# A minibinder at the surface of LolD

Our target was LolD, the ATP-binding subunit of the bacterial transporter that releases lipoproteins from the inner membrane. Its site combined hydrophobic loops with a helical stretch rich in charged residues, and a 66-residue minibinder met it through its second and third helices.

Target sequence: MQSQVLLEGVSKGFLDGDRPHRVLENLSLEIKPGETVALTGPSGSGKSTLLNLIAGFEHPDQGRILLAGQDSSRWQDKQWSAFRRRHLGVVFQQFNLLTPLNVRDNILFPLSLLGEGWQAWCNHLVQALGLTPLLNREVESLSGGQQQRVAIARALAHKPELLLADEPTGNLDAAAGDEVMQLLCSLAADAGSAILMVTHSETAAAYMQRRWHLQQGGIHE

Starting binder: MLTNKEKVEILIEITKELIEDLPIKYEILDVLRDILEDPDSEKNVYYLKVLMAQVKKILKEQEEKK

Predicted structure:
């Protein structure tokens, strides 16, 4: 069975002023299809850098990243855009909803980019997330918990093989965050999505099958 | 008066140069590049309007944080 995500000897650094700063150093890891992983670690340890590398927002200095068995080393913007559009869902701490679109149209958006329309799966998402009575609402009129539920529905609407979550409960109180995590995990499983979630929250991390700790450019399970 | 193609090209440059958050930047760029391939279709004219409004909002919020 192919890995969903495979990093082989990946290094990534940046300049801090004119000083090099290695964020990831000879990092190898694997996420299998449908596997759920929480990534923890101190601030500045490279958690967001790892997400950005997998999503193609950053590129490794060394090593390679395979996505569903495909070597991404020579992908250009076109290949990365195609990957993100069909195979990737992203949930942000800041929600990043398209405010000119109502709830329904935000959820539909990734399907529309694929030339597809609203599907029975979309009905399942909105019902499970308690969004059915909100479909015609402006997204800015919603609570943070409701906005995050819209973001989850949008991220799963096209049934991606991989879901990246960056602090998905970071703007929510504990009760709302717990509900969001339960729904995220349940619906991602229904979609067949693997999850890589960056979080500081121990309670959120406990929902994942595996937990990785990123420190000093490497991962420790 | 700018054509839709010219509007998309300008918005791509604004997004590349001014949007700071990488996930947001690439989400917008991916859509804008798709729009650029057929900028006058009914769907893409609509999405161009949506993204113009969204980029304006994002830039305003970035400025307010400073």
């Amino acid at each position: 069975m192919q890995s969903q995500v495979l990093l082989e000897g990946v290094s990534k650094g940046f300049l801090d002023g004119d000083r090099p700063h290695r964020v990831l150093e000879n990092l190898s890891l694997e996420i299998k299809p449908g596997e759920t992983v929480a990534l923890t670690g101190p601030s500045g340890s490279g958690k967001s850098t790892l997400l950005n590398l997998i999503a193609g927002f950053e590129h490794p200095d060394q090593g390679r990243i395979l996505l569903a068995g495909q070597d991404s080393s020579r992908w250009q913007d076109k290949q990365w855009s195609a990957f993100r559009r069909r195979h990737l869902g992203v949930v942000f701490q800041q929600f990043n909803l398209l405010t000119p679109l109502n709830v329904r149209d935000n959820i539909l958006f990734p399907l529309s980019l694929l030339g597809e329309g609203w599907q029975a799966w979309c009905n399942h998402l909105v019902q499970a997330l308690g969004l059915t009575p909100l479909l015609n609402r402006e997204v800015e009129s919603l609570s943070g918990g409701q906005q995050q539920r819209v973001a989850i529905a949008r991220a799963l609407a096209h049934k991606p093989e991989l879901l990246l979550a960056d602090e998905p409960t970071g703007n929510l109180d504990a009760a709302a965050g717990d509900e969001v995590m339960q729904l995220l995990c349940s619906l991602a499983a229904d979609a067949g999505s693997a999850i890589l979630m960056v979080t500081h929250s121990e309670t959120a991390a406990a929902y994942m099958q595996r937990r990785w700790h990123l420190q000093q450019g490497g991962i420790h399970e | 008066m700018l054509t839709n193609k010219e509007k998309v090209e300008i918005l791509i440059e604004i997004t590349k140069e001014l949007i700071e958050d990488l996930p947001i930047k690439y989400e917008i760029l991916d859509v804008l590049r798709d729009i650029l391939e057929d900028p006058d279709s009914e769907k893409n004219v609509y999405y161009l309007k949506v993204l113009m409004a969204q980029v304006k909002k994002i830039l305003k919020e970035q400025e307010e944080k400073k």

All structures here were computed, as was every verdict on whether binding rose, fell or held; nothing was measured. Each step introduced mutations into the incumbent, the best binder so far, and was compared with it.

## Helix 2 and the edges of the site

Step 1 changed Leu22 to Gln and Lys57 to Asn, and the model reported severely impaired binding. Leu22, early in helix 2, had rested against target Glu58, whereas glutamine found no lasting partner. In helix 3, Asn57 hydrogen-bonded to target Thr99, where lysine had packed. Lost packing may have outweighed that bond, and the starting design stayed.

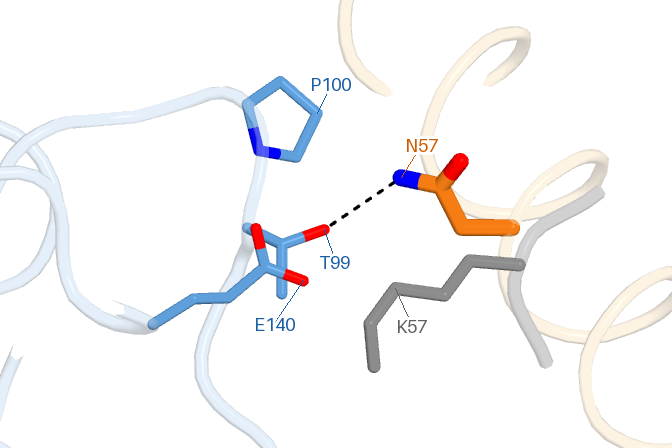
Lys57 to Asn near target Thr99, Pro100 and Glu140, with the old side chain gray, the new one orange and the target's residues blue. In every panel, a dashed line is a polar contact in that particular model; the text counts only contacts that most of the models share.

Step 2 changed Pro23 to Ala and Asp34 to Ala, and I'd call it a predicted winner. Ala23 kept proline's contacts with target Phe57 and Phe92. Ala34 gave up a salt bridge to target Arg85 but nestled against it, while binder Glu37 took over the bridge. Both alanines sat in helix 2 and may have steadied it, although neither was tested alone. This became the incumbent.

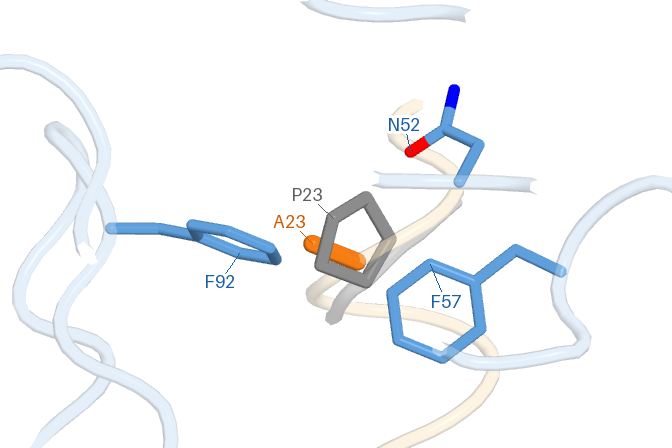
Pro23 to Ala beside target Asn52, Phe57 and Phe92.

Step 3 combined Leu22 to Lys, Glu27 to Ile and Met52 to Gln, and computed affinity stayed about level. Lys22 added a salt bridge to target Glu58. Ile27 exchanged polar bonds with target Asn96 and Arg154 for hydrophobic contact with Phe57 and Phe92, while binder position 52 remained off the interface. Gains and losses perhaps cancelled, and the incumbent stood.

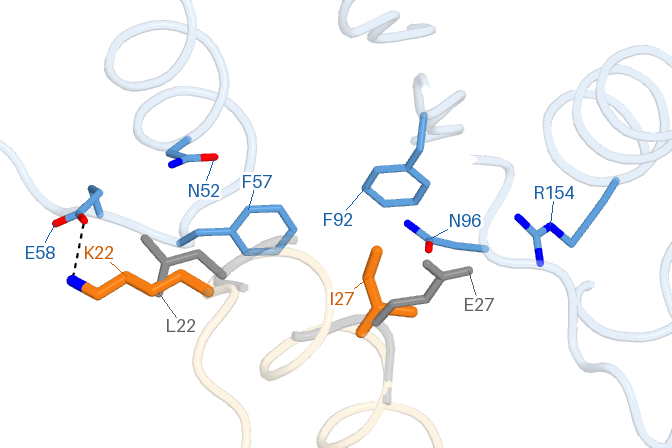
Leu22 to Lys and Glu27 to Ile among target Phe57, Glu58, Phe92, Asn96 and Arg154.

In step 4, with Asp21 to Pro and Tyr26 to Glu, predicted binding weakened. Binder position 21, in a loop, engaged the target in neither form. Tyr26 had lain against target Phe57 and Arg84, but glutamate kept only Phe57 and formed no bridge to the arginine. A broad ring probably suited that spot better than a negative charge.

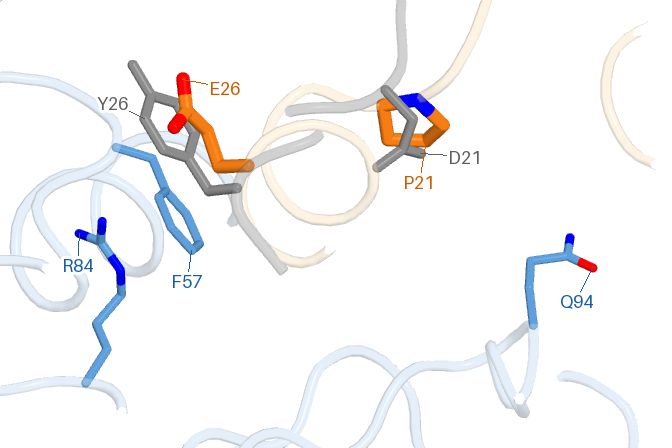
Tyr26 to Glu and Asp21 to Pro, with target Phe57, Arg84 and Gln94.

## Helix 3 and the target's loop

Step 5 changed Lys43 to Gln and Gln54 to Glu, which our model suggested hindered recognition. Gln43 lost lysine's hydrogen bond to the backbone of target Ser112. Glu54 still touched target Leu98 and bonded to Thr99, but lost the backbone bonds to Leu97 and Thr99. An amide can donate hydrogen bonds and a carboxylate cannot, which may explain that loss.

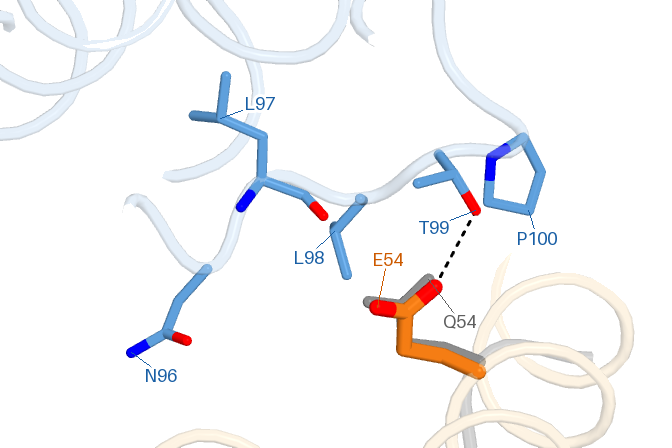
Gln54 to Glu against the target loop from Asn96 to Pro100.

Step 6, Tyr47 to Trp with Lys57 to Arg, seemed in the model to hurt binding badly. Tyr47 had fitted against target Phe109, Ser112 and Leu113, hydrogen-bonding to the serine. Tryptophan reached target Leu101 but gave up Leu113 and that bond, suggesting a poorer fit for the larger ring. Arg57 added a hydrogen bond to target Thr99, apparently to little avail.

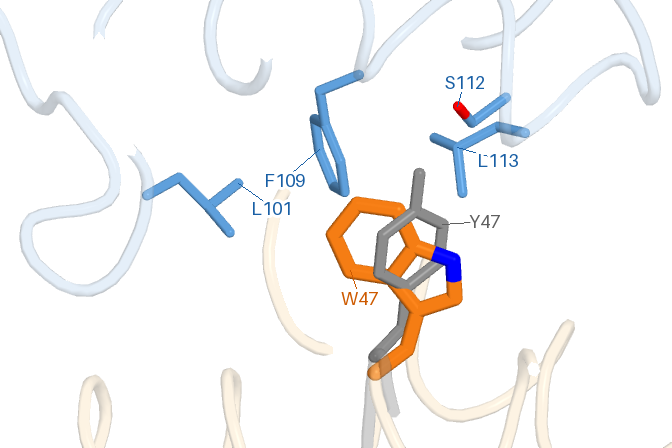
Tyr47 to Trp among target Leu101, Phe109, Ser112 and Leu113.

## The charged patch and its neighbors

Step 7 brought Asp30 to Ser, Arg33 to Leu and Gln54 to Leu, and the model returned a far poorer result. Asp30 had bonded to target Ser81 and Arg84, Arg33 to Asp77 and Ser81, and Gln54 to the loop around Thr99. The mutant could not be placed reliably, so its contacts were unknown. Stripping polar anchors from both helices was a plausible cause.

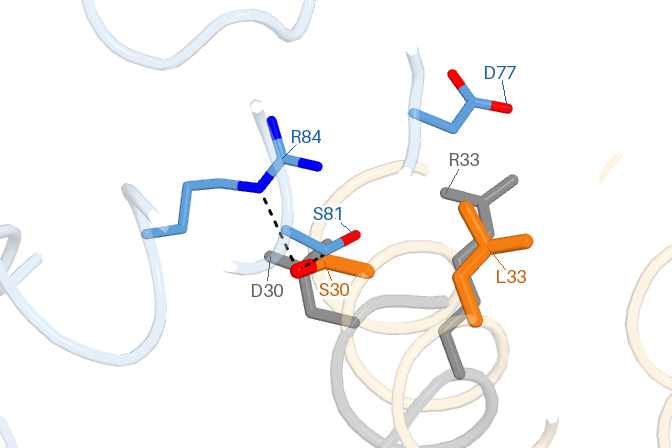
Asp30 to Ser and Arg33 to Leu, with target Asp77, Ser81 and Arg84.

Step 8 combined Leu22 to Val, Arg33 to Lys and Ala34 to Pro, and I'd call it a predicted loser. Val22 shifted from target Glu58 to Phe57. Lys33 kept the bridge to target Asp77 but lost the bond to Ser81. Pro34 only grazed target Arg85, whose bridge to binder Glu37 disappeared. Proline cannot donate a backbone hydrogen bond and may have distorted helix 2.

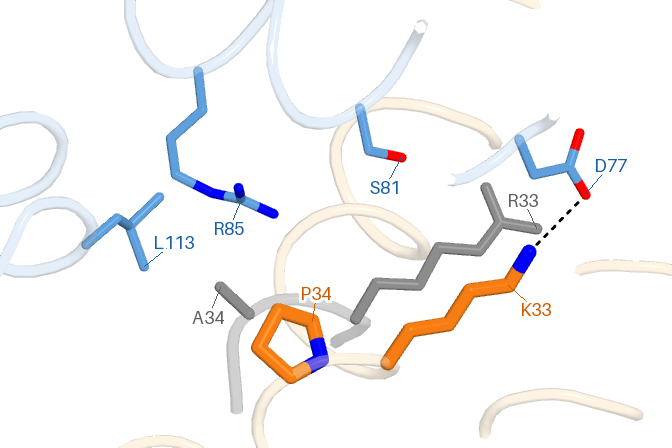
Arg33 to Lys and Ala34 to Pro near target Asp77, Ser81, Arg85 and Leu113.

Step 9 changed Asp21 to Ser and Glu37 to Gln, and computed affinity fell below the incumbent's. Binder position 21 again stayed clear of the target. Neutral Gln37, late in helix 2, lost glutamate's salt bridge to target Arg85 and made nothing in its place, suggesting that the charge had been useful.

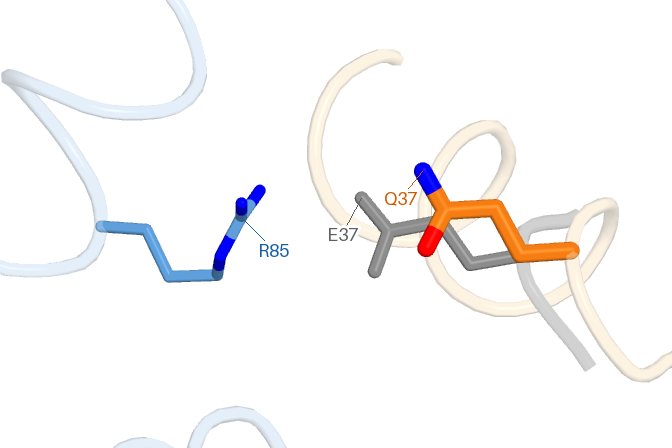
Glu37 to Gln near target Arg85.

## The hydrophobic patches

In step 10, with Lys43 to Gln and Tyr47 to His, modelled binding declined. Gln43 again dropped the backbone bond to target Ser112. His47 preserved a hydrogen bond to that serine and contact with target Phe109, but no longer packed against Ser112 or Leu113. The smaller, more polar ring probably covered this patch less well.

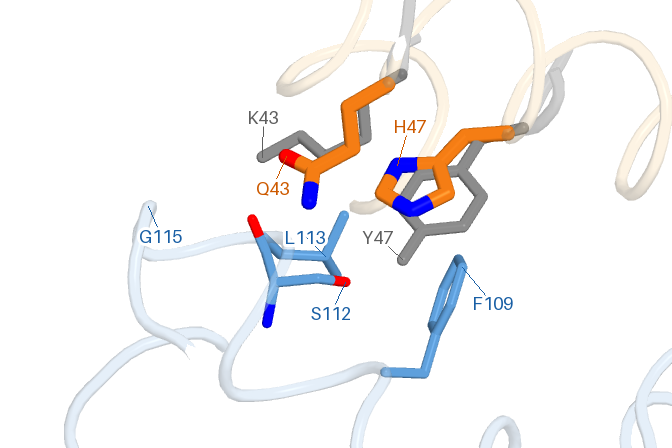
Tyr47 to His and Lys43 to Gln beside target Phe109, Ser112 and Leu113.

Step 11 combined Ala23 to Met, Glu37 to Thr and Tyr46 to Phe, which our model suggested greatly hindered recognition. Met23 added target Leu51 to alanine's partners, and Phe46 kept tyrosine's contact with target Leu101. Thr37 forfeited the bridge to target Arg85. That echoed step 9, but the contacts did not explain so large a drop.

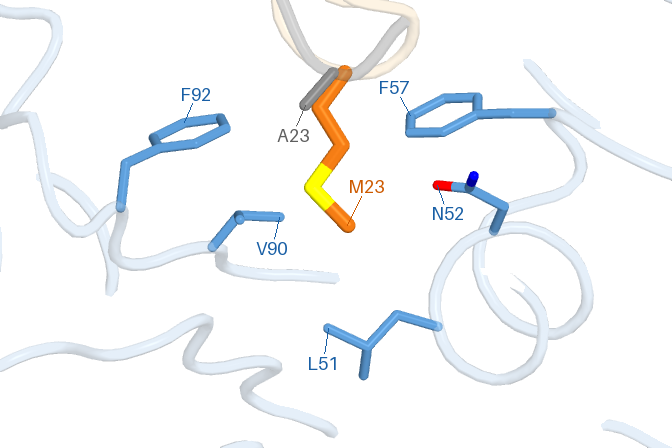
Ala23 to Met among target Leu51, Asn52, Phe57, Val90 and Phe92.

## The middle of helix 2

Step 12, Glu27 to Thr, Asp30 to Ser and Lys43 to Leu, looked very damaging to predicted binding. Thr27 lost the polar links to target Asn96 and Arg154, and Leu43 lost the backbone bond to Ser112. Ser30 hydrogen-bonded to target Ser81 and Arg84 but could not form a salt bridge. The losses may have added up.

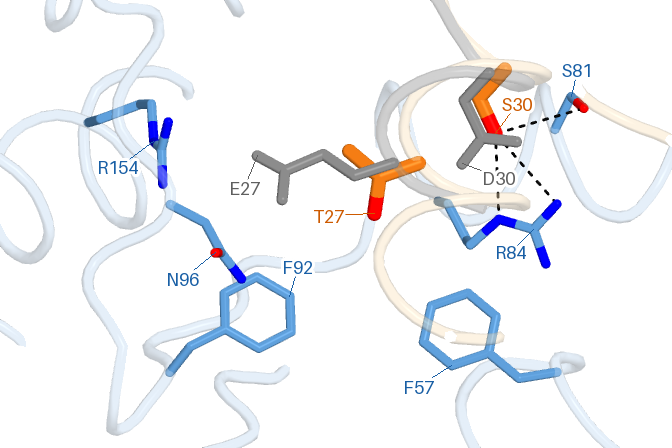
Asp30 to Ser and Glu27 to Thr, with target Phe57, Ser81, Arg84, Phe92, Asn96 and Arg154.

Step 13 changed Asp30 to Asn and Lys57 to Arg, and the model reported greatly impaired binding. Asparagine, nearly aspartate's shape, kept contact with target Ser81 and Arg84 but had no charge for the bridge. That pointed toward a need for charge, although Arg57, now only brushing target Leu97 and Thr99, could have shared the blame.

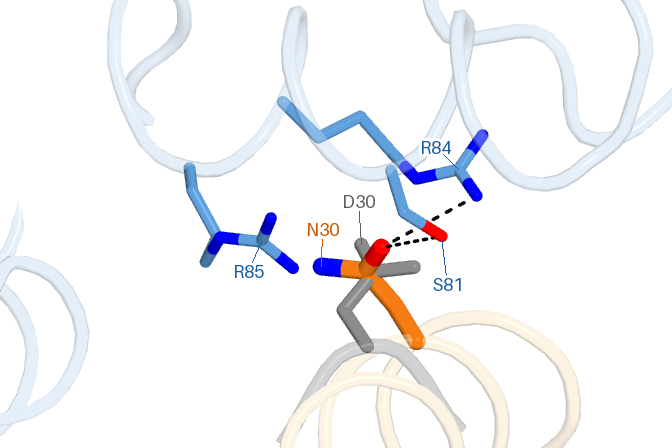
Asp30 to Asn facing target Ser81, Arg84 and Arg85.

Step 14 changed Asp30 to Glu and Val31 to Met, and I'd call it a heavy predicted loser. Met31 kept valine's partners, target Phe109 and Leu113. Glu30 retained the negative charge, but the longer side chain bridged to target Arg85 instead of Arg84. Placement of the charge may have mattered as much as its presence.

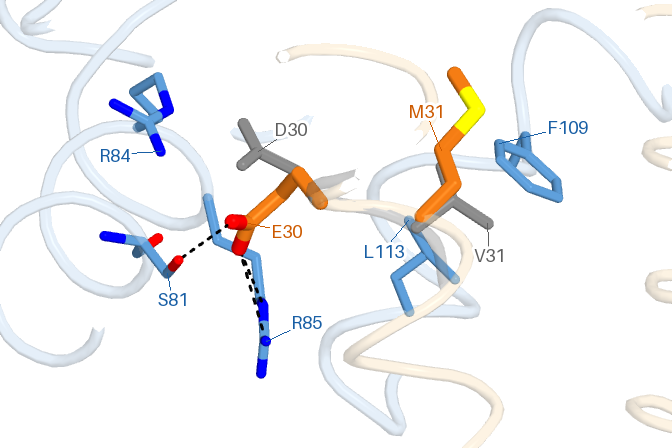
Asp30 to Glu and Val31 to Met near target Ser81, Arg84, Arg85, Phe109 and Leu113.

Step 15 combined Glu27 to Ile, Arg33 to Tyr and Met52 to Gln, and computed affinity rose above the incumbent's. Ile27 traded its polar bonds for glancing contacts around target Phe92 and Phe109, and Gln52 stayed off the interface. Tyr33 lay against target Asp77 and Ser81, removing a positive charge from beside Arg84, while binder Lys16 took over the bridge to Asp77.

Step 3 had shared the mutations at 27 and 52 without a gain, so tyrosine was a likely contributor, though Lys22 might have masked a benefit there. All three mutations passed into the new incumbent.

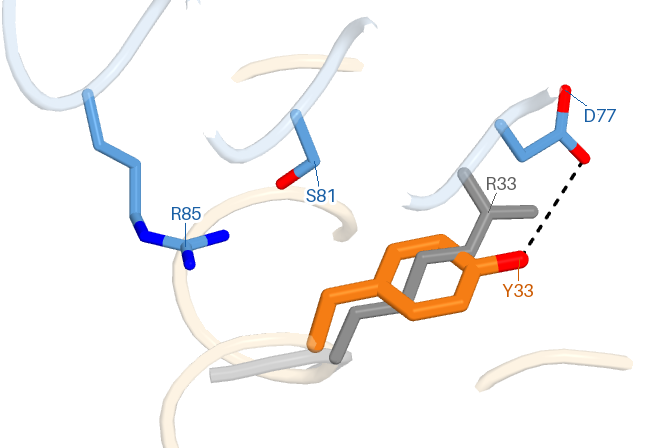
Arg33 to Tyr beside target Asp77, Ser81 and Arg85.

In step 16, with Leu22 to Pro, Ala23 to Val and Asp30 to Glu, predicted binding weakened sharply. Pro22 lost touch with target Glu58, while Val23 stayed against Phe92. Glu30 kept the bridge to target Arg84 this time but lost the hydrogen bond to Ser81, and binder Tyr33 lost its packing. Again, glutamate seemed unable to reproduce aspartate's geometry.

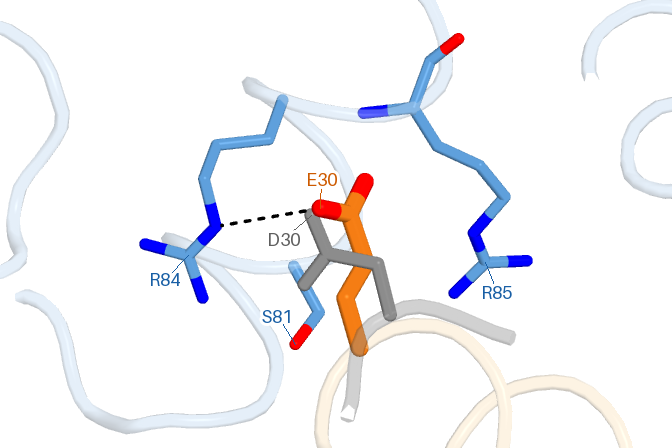
Asp30 to Glu facing target Ser81, Arg84 and Arg85.

Step 17 combined Ala23 to Val, Asp30 to Ser and Val31 to Thr, which our model suggested strongly hindered recognition. Val23 added contact with target Phe57. Ser30 offered target Arg84 only a hydrogen bond and no longer bonded to Ser81. Thr31 kept valine's partners but brought a hydroxyl to hydrophobic target Phe109 and Leu113. Either of the last two mutations could have been costly.

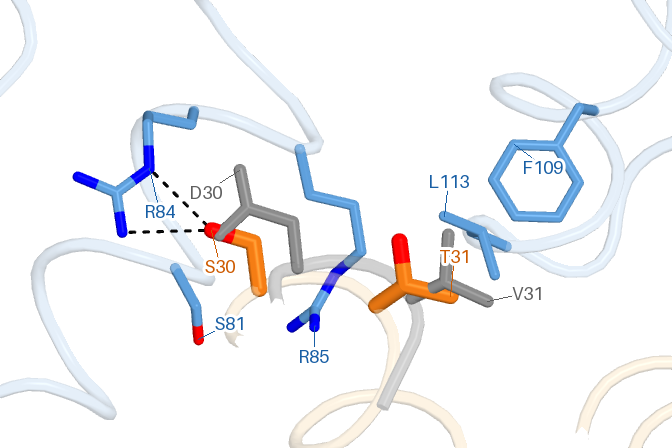
Asp30 to Ser and Val31 to Thr, with target Ser81, Arg84, Arg85, Phe109 and Leu113.

## Where helix 3 met the target

Step 18, Ala23 to Pro, Leu36 to Val and Tyr47 to Leu, appeared in the model to hurt binding greatly. Pro23 still touched target Phe92, and binder position 36 had no lasting partner either way. Leu47 kept target Phe109 and Leu113 but lost Ser112. Binder Tyr46, Val50 and Leu51 also shed contacts with the target's loop, so tyrosine may have helped seat helix 3.

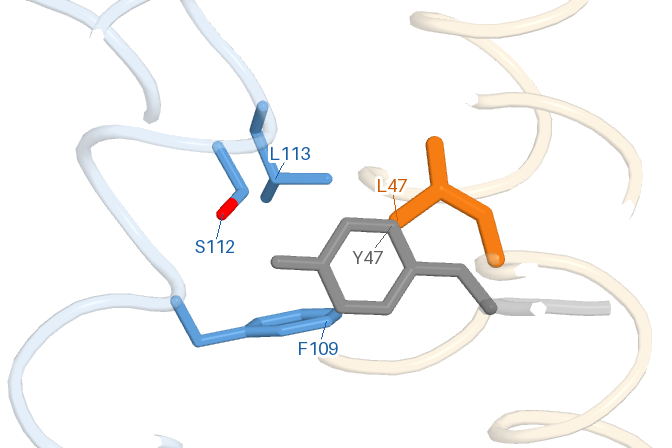
Tyr47 to Leu beside target Phe109, Ser112 and Leu113.

## What the target wanted

The best design came from step 15, carrying Pro23 to Ala, Glu27 to Ile, Arg33 to Tyr, Asp34 to Ala and Met52 to Gln. It was predicted to bind far better than the starting design, with a confidently modelled interface.

Final binder: MLTNKEKVEILIEITKELIEDLAIKYIILDVLYAILEDPDSEKNVYYLKVLQAQVKKILKEQEEKK

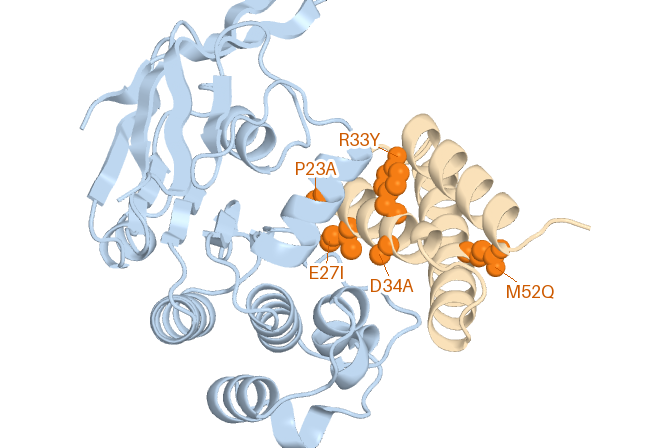
The final complex, with the target pale blue, the binder pale orange and side chains that differ from the start as orange spheres.

Mutations always came in groups, so preferences at single positions remained inferences. On helix 2, the predictions favored the short, charged Asp30 against target Ser81 and Arg84, and acidic Glu37 against Arg85. They favored tyrosines at 26 and 33, alanines at 23 and 34, and hydrophobic Leu22 and Val31, while isoleucine was acceptable at 27.

On helix 3, they favored Tyr47, whose ring and hydroxyl together met target Phe109, Ser112 and Leu113. Lys43 and Gln54 supplied hydrogen bonds to the target's backbone, Lys57 reached its Thr99 and Glu140, and binder Tyr46, Val50 and Leu51 covered its hydrophobic loop.

The predictions argued against neutralizing or lengthening Asp30, neutralizing Glu37, replacing Tyr47 or the backbone-bonding side chains, and putting proline into helix 2. Above all, they favored short-reach, precisely placed polar anchors surrounded by well-fitting hydrophobic and aromatic side chains.